Engineer: The target is a type II toxin-antitoxin prevent-host-death family antitoxin from an unclassified Pseudarthrobacter, possibly just one domain.

Target sequence: MAAFELIMTITAENKAAMDHQIAEAERIAIARAVVDGTKGIMVTRHKPNLCTVVLSDEVPYGLTRERLLM

Starting nanobody: QVQLVESGGGLVQAGGSLRLSCAASRRTSGIYAMAWFRQAPGKEREFVAKIIVIVNSTTYGDSVKGRFTISRDNAEYLVYLQMDSLKPEDTAVYYCAATRRTEYGDDADGYDYWGQGTQVTVSS

How does the nanobody sit?

Analyst: It has no reliably predicted placement. All structures and binding outcomes here are computational estimates, not measurements. Numbering runs sequentially along each chain, without an antibody scheme.

Engineer: What do R100N and R101K do in the binder's CDR3?

Analyst: They are expected to reduce affinity. They remove one positive charge and reshape another, but neither design docks convincingly, so contacts offer no explanation. The start remains the reference.

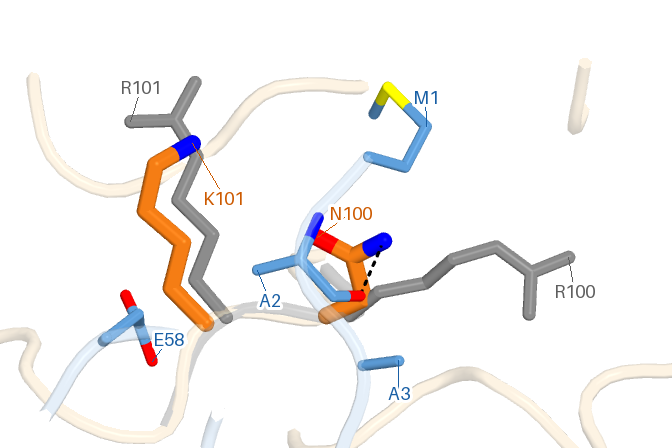
R100N and R101K near target Met1, Ala2, Ala3 and Glu58, with old side chains gray, new ones orange and target residues blue. Here and below, any dashes link polar atoms that lie close in one sampled model; the text goes by what most predictions agree on, which may be fewer bonds.

Engineer: What about S57N in CDR2, with T102W and E103N in CDR3?

Analyst: The modelled interface deteriorates. Adding a bulky aromatic and removing an acid still leaves the placement uncertain, and the mutations are dropped.

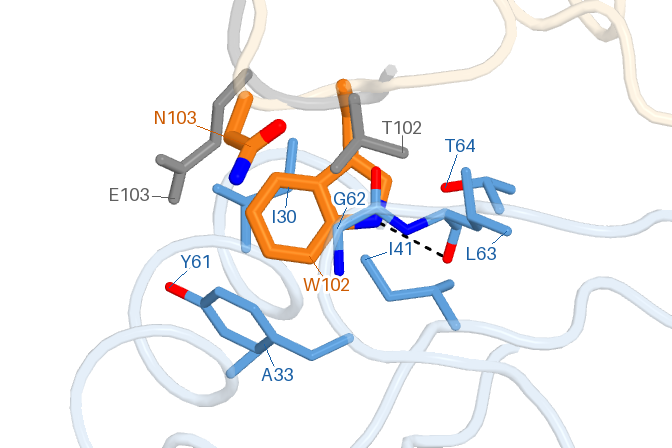
T102W and E103N near target Tyr61, Leu63 and Thr64, with the old binder overlaid on the new pose.

Engineer: And G30S and I31F in CDR1, with S57I?

Analyst: The modelled interface improves, making this the reference. A defined pose emerges: Ile57 rests against the target's strand residues His46 and Lys47, while Ser30 and Phe31 graze target Phe4. Isoleucine plausibly suits the histidine ring and lysine's hydrocarbon stem, though no mutation earns the credit alone.

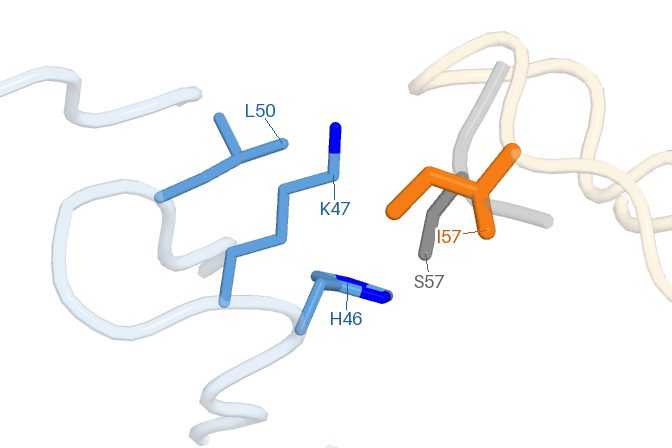
S57I beside target His46, Lys47 and Leu50.

Engineer: How do I54V and I57A fare in CDR2?

Analyst: They are expected to reduce affinity sharply. In the reference, Ile54 nestles against target Phe4, Leu6 and Thr52. Trimming both isoleucines may sacrifice too much nonpolar contact, and the pose becomes unreliable.

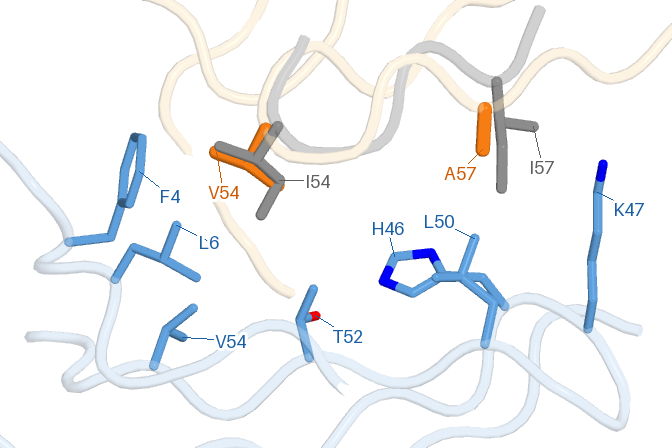
I54V and I57A near target Phe4, Leu6, Thr52, His46 and Lys47.

Engineer: What happens with F31G and E103V?

Analyst: Predicted affinity is essentially unchanged, so the reference stays. The binder's Glu103 contacts target Met42, salt-bridges to Arg65 and makes a backbone hydrogen bond to Glu58, despite their like charges. The mutant sits differently, with Val103 against target Leu63 and Gly31 making no lasting contact.

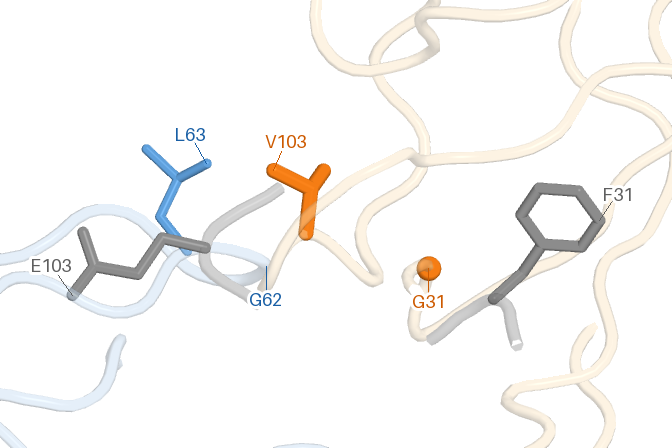
E103V and F31G, with target Gly62 and Leu63 and the old binder overlaid on the new pose.

Engineer: How about S30G with I57E?

Analyst: The modelled interface deteriorates and the placement turns uncertain. Ser30 only brushes target Phe4, whereas Ile57 lies against His46 and Lys47. Glutamate might seem a natural partner for that lysine, but this pair offers no support for the idea.

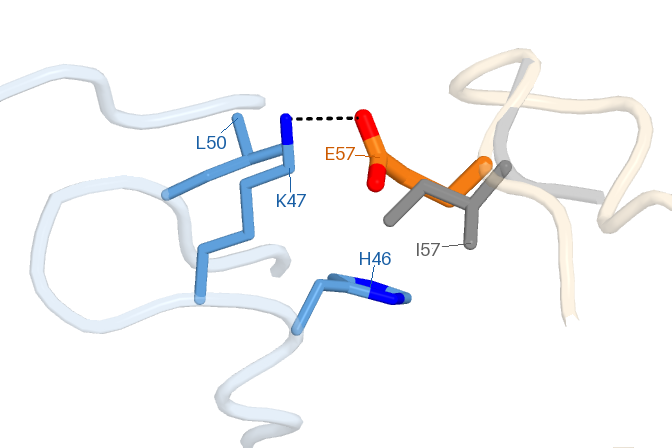
I57E beside target His46, Lys47 and Leu50.

Engineer: What do S29N and Y32N do in CDR1?

Analyst: They are expected to reduce affinity greatly, and no clear pose remains. Ser29 merely skims target Phe4, but Tyr32 leans on it and hydrogen-bonds to Arg67. Asparagine lacks tyrosine's ring and reach, making that the likelier cause.

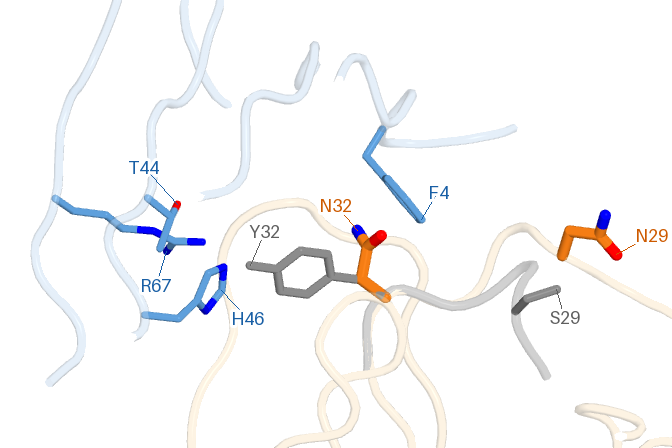
Y32N and S29N overlaid on the earlier pose, near target Phe4, Thr44, His46 and Arg67.

Engineer: And I57P with R101Y?

Analyst: The modelled interface deteriorates badly, with no dependable docking. Proline restricts the backbone where Ile57 meets target His46 and Lys47, while tyrosine removes Arg101's positive charge beside the acidic target Glu58. Either could be responsible.

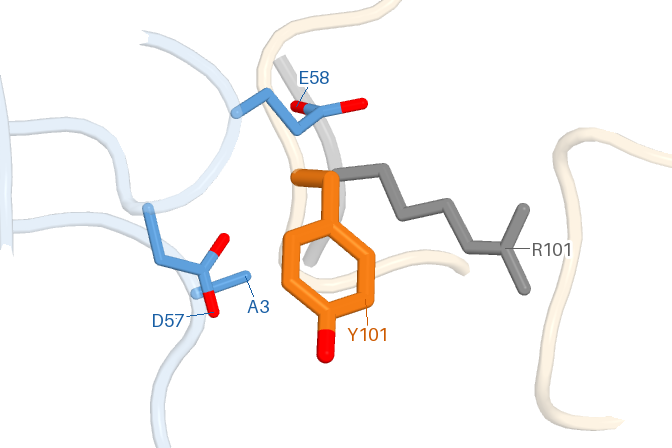
R101Y overlaid on the earlier pose, near target Ala3, Asp57 and Glu58.

Engineer: What about F31I with I54V?

Analyst: This design is expected to reduce affinity substantially. Phe31's light contact with target Phe4 and Ile54's fit against Phe4, Leu6 and Thr52 give way to an unsettled pose. Shrinking two neighbours of the same ring may cost too much together.

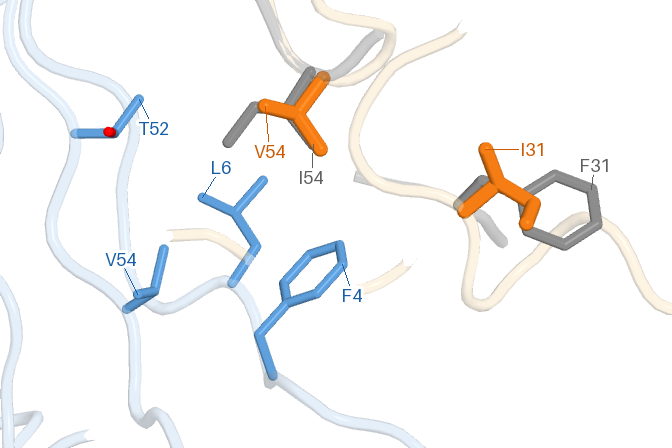
I54V and F31I near target Phe4, Leu6, Thr52 and Val54.

Engineer: How do Y32F and R100K compare?

Analyst: The modelled interface deteriorates steeply and loses its defined placement. Phenylalanine keeps Tyr32's ring but lacks the hydroxyl for bonding to target Arg67. Arg100 only grazes target Met1 through Phe4, so I suspect the hydroxyl, without being able to separate the two mutations.

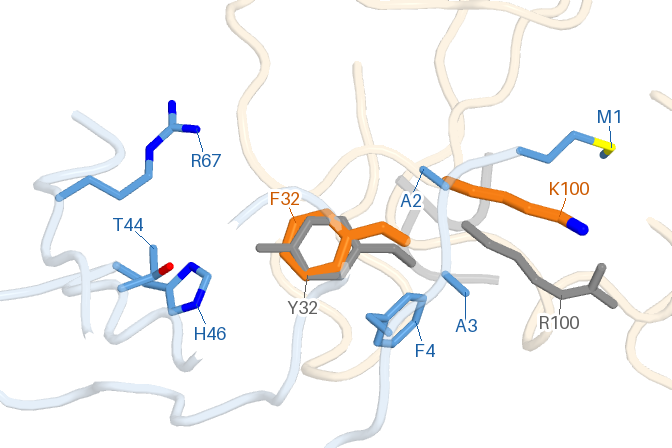
R100K and Y32F near target Met1 through Phe4, His46 and Arg67.

Engineer: What comes of I57L and T102I?

Analyst: The pair is expected to enhance affinity and becomes the reference. Ile102 gives up threonine's Phe4 contact and side-chain hydrogen bonds to target Ser56 and Glu58. It instead fits against target Met42, Val54, Ser56 and Glu58, keeping the backbone bonds to Glu58 and Arg67. Leu57 retains target His46 but loses Lys47, and the binder's Ile52 loses His46. The new nonpolar contacts at 102 may outweigh those losses.

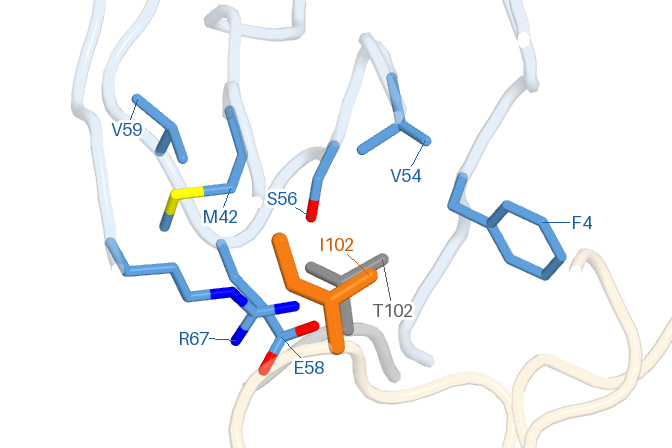
T102I among target Phe4, Met42, Val54, Ser56, Glu58 and Arg67.

Engineer: And V53T in CDR2 with A108P in CDR3?

Analyst: The modelled interface improves, and both carry forward into the reference. Neither position touches the target consistently, before or after, so contacts do not explain it. Proline might stiffen CDR3, but that is conjecture.

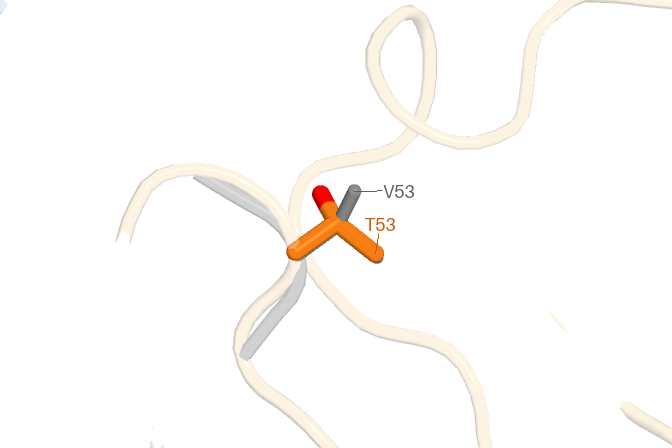
V53T, with no target residue close enough to draw.

Engineer: What about S30D with I102F?

Analyst: Predicted affinity falls steeply, and the docking becomes doubtful. Phenylalanine may be too bulky for Ile102's place against target Met42, Ser56 and Glu58. Aspartate also brings charge to where Ser30 skims target Phe4.

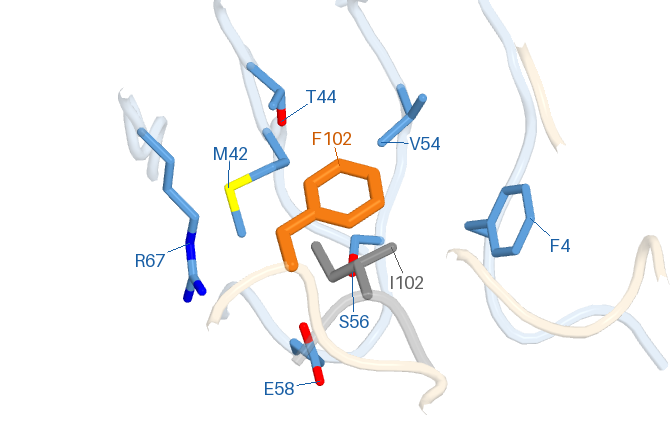
I102F among target Phe4, Met42, Val54, Ser56, Glu58 and Arg67.

Engineer: How does I54V do alongside R101T?

Analyst: The modelled interface deteriorates severely, leaving no trustworthy pose. Valine shortens the side chain facing target Phe4, Leu6 and Thr52, while threonine removes the length and charge of Arg101, which here contacts target Ala2.

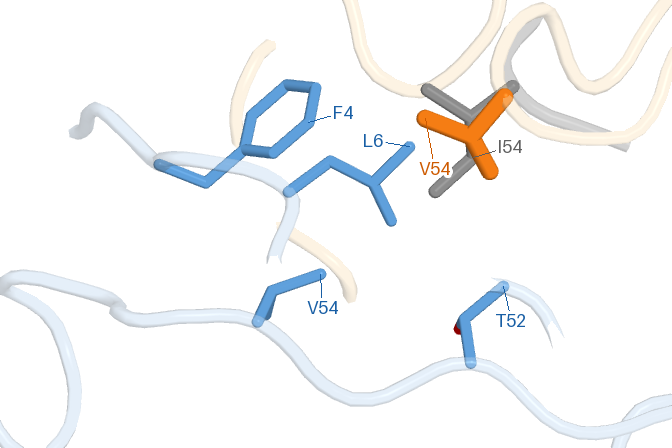
I54V near target Phe4, Leu6, Thr52 and Val54.

Engineer: And I54V alongside L57I?

Analyst: This combination is expected to enhance affinity and becomes the reference. The binder's Val54 keeps target Phe4 and Leu6 while losing Thr52. Ile57 holds target His46 and trades leucine's Leu50 contact for Lys47. Valine is thus acceptable at 54, suggesting that the earlier setbacks depend on its accompanying mutations.

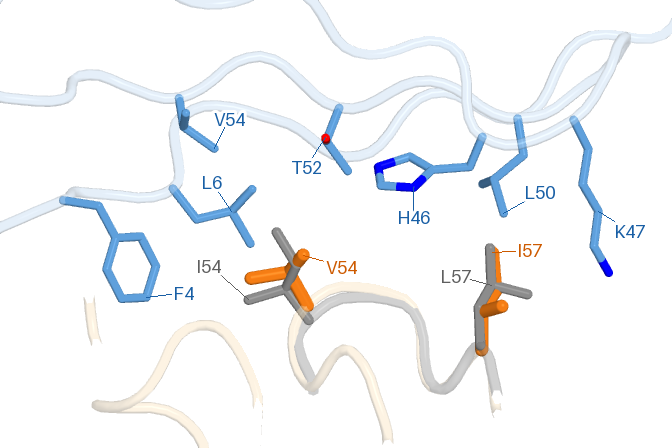
I54V and L57I near target Phe4, Leu6, His46, Lys47, Leu50 and Thr52.

Engineer: What do I102T and E103D do?

Analyst: They are expected to reduce affinity markedly, and the pose is no longer dependable. Threonine offers less nonpolar surface to target Met42 and Val54, and aspartate may be too short for Glu103's salt bridge, now with target Arg67. Thr102 supports a pose in earlier designs, so it may not be the sole cause.

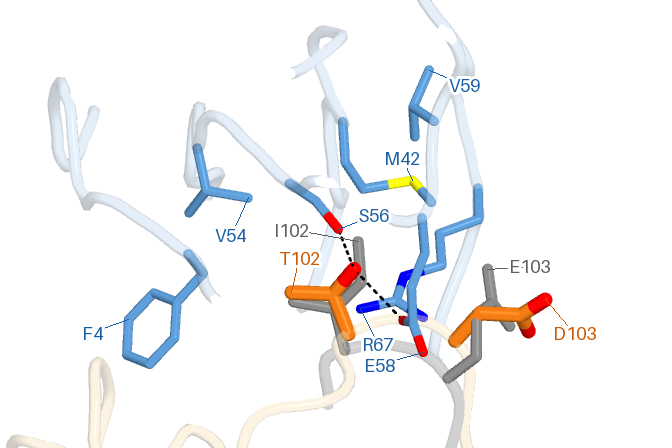
I102T and E103D near target Met42, Val54, Ser56, Glu58 and Arg67.

Engineer: Which design is best overall?

Analyst: The one carrying G30S, I31F, V53T, I54V, S57I, T102I and A108P. Its modelled interface is far better than the start's, though predicted with only moderate confidence.

Final sequence: QVQLVESGGGLVQAGGSLRLSCAASRRTSSFYAMAWFRQAPGKEREFVAKIITVVNITTYGDSVKGRFTISRDNAEYLVYLQMDSLKPEDTAVYYCAATRRIEYGDDPDGYDYWGQGTQVTVSS

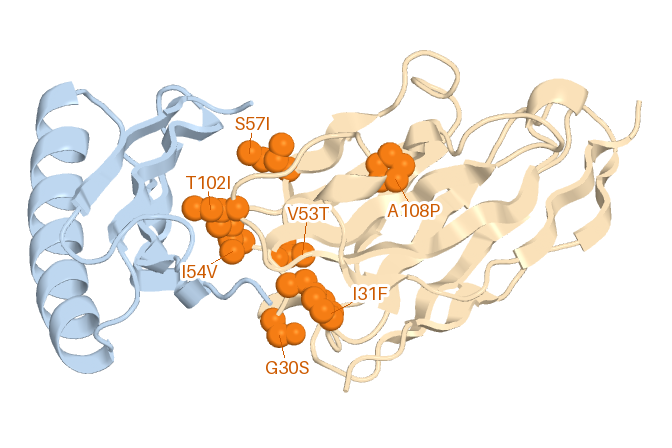
The final complex, with the target pale blue, the binder pale orange and side chains differing from the start as orange spheres.

Engineer: What does this target want from a binder?

Analyst: The predictions favor aliphatic CDR2 side chains on the target's strands: binder Val54 against Phe4 and Leu6, Val55 against His46 and Leu50, and Ile57 against His46 and Lys47. In CDR1, they favor tyrosine at 32, with a ring for target Phe4 and a hydroxyl for Arg67.

In CDR3, Ile102 covers target Met42 and Val54 while its backbone bonds to Glu58 and Arg67. Glu103 supplies an acid long enough to reach target Arg67, Arg101 meets Ala2 and Glu58, and Asp112 and Tyr113 contact Met1.

They disfavor designs that replace Tyr32 or Arg101, put large aromatics at 102, shorten Glu103 to aspartate, or place small, polar or proline residues at 57. Each of those comes with other mutations, so the individual cautions remain inferences.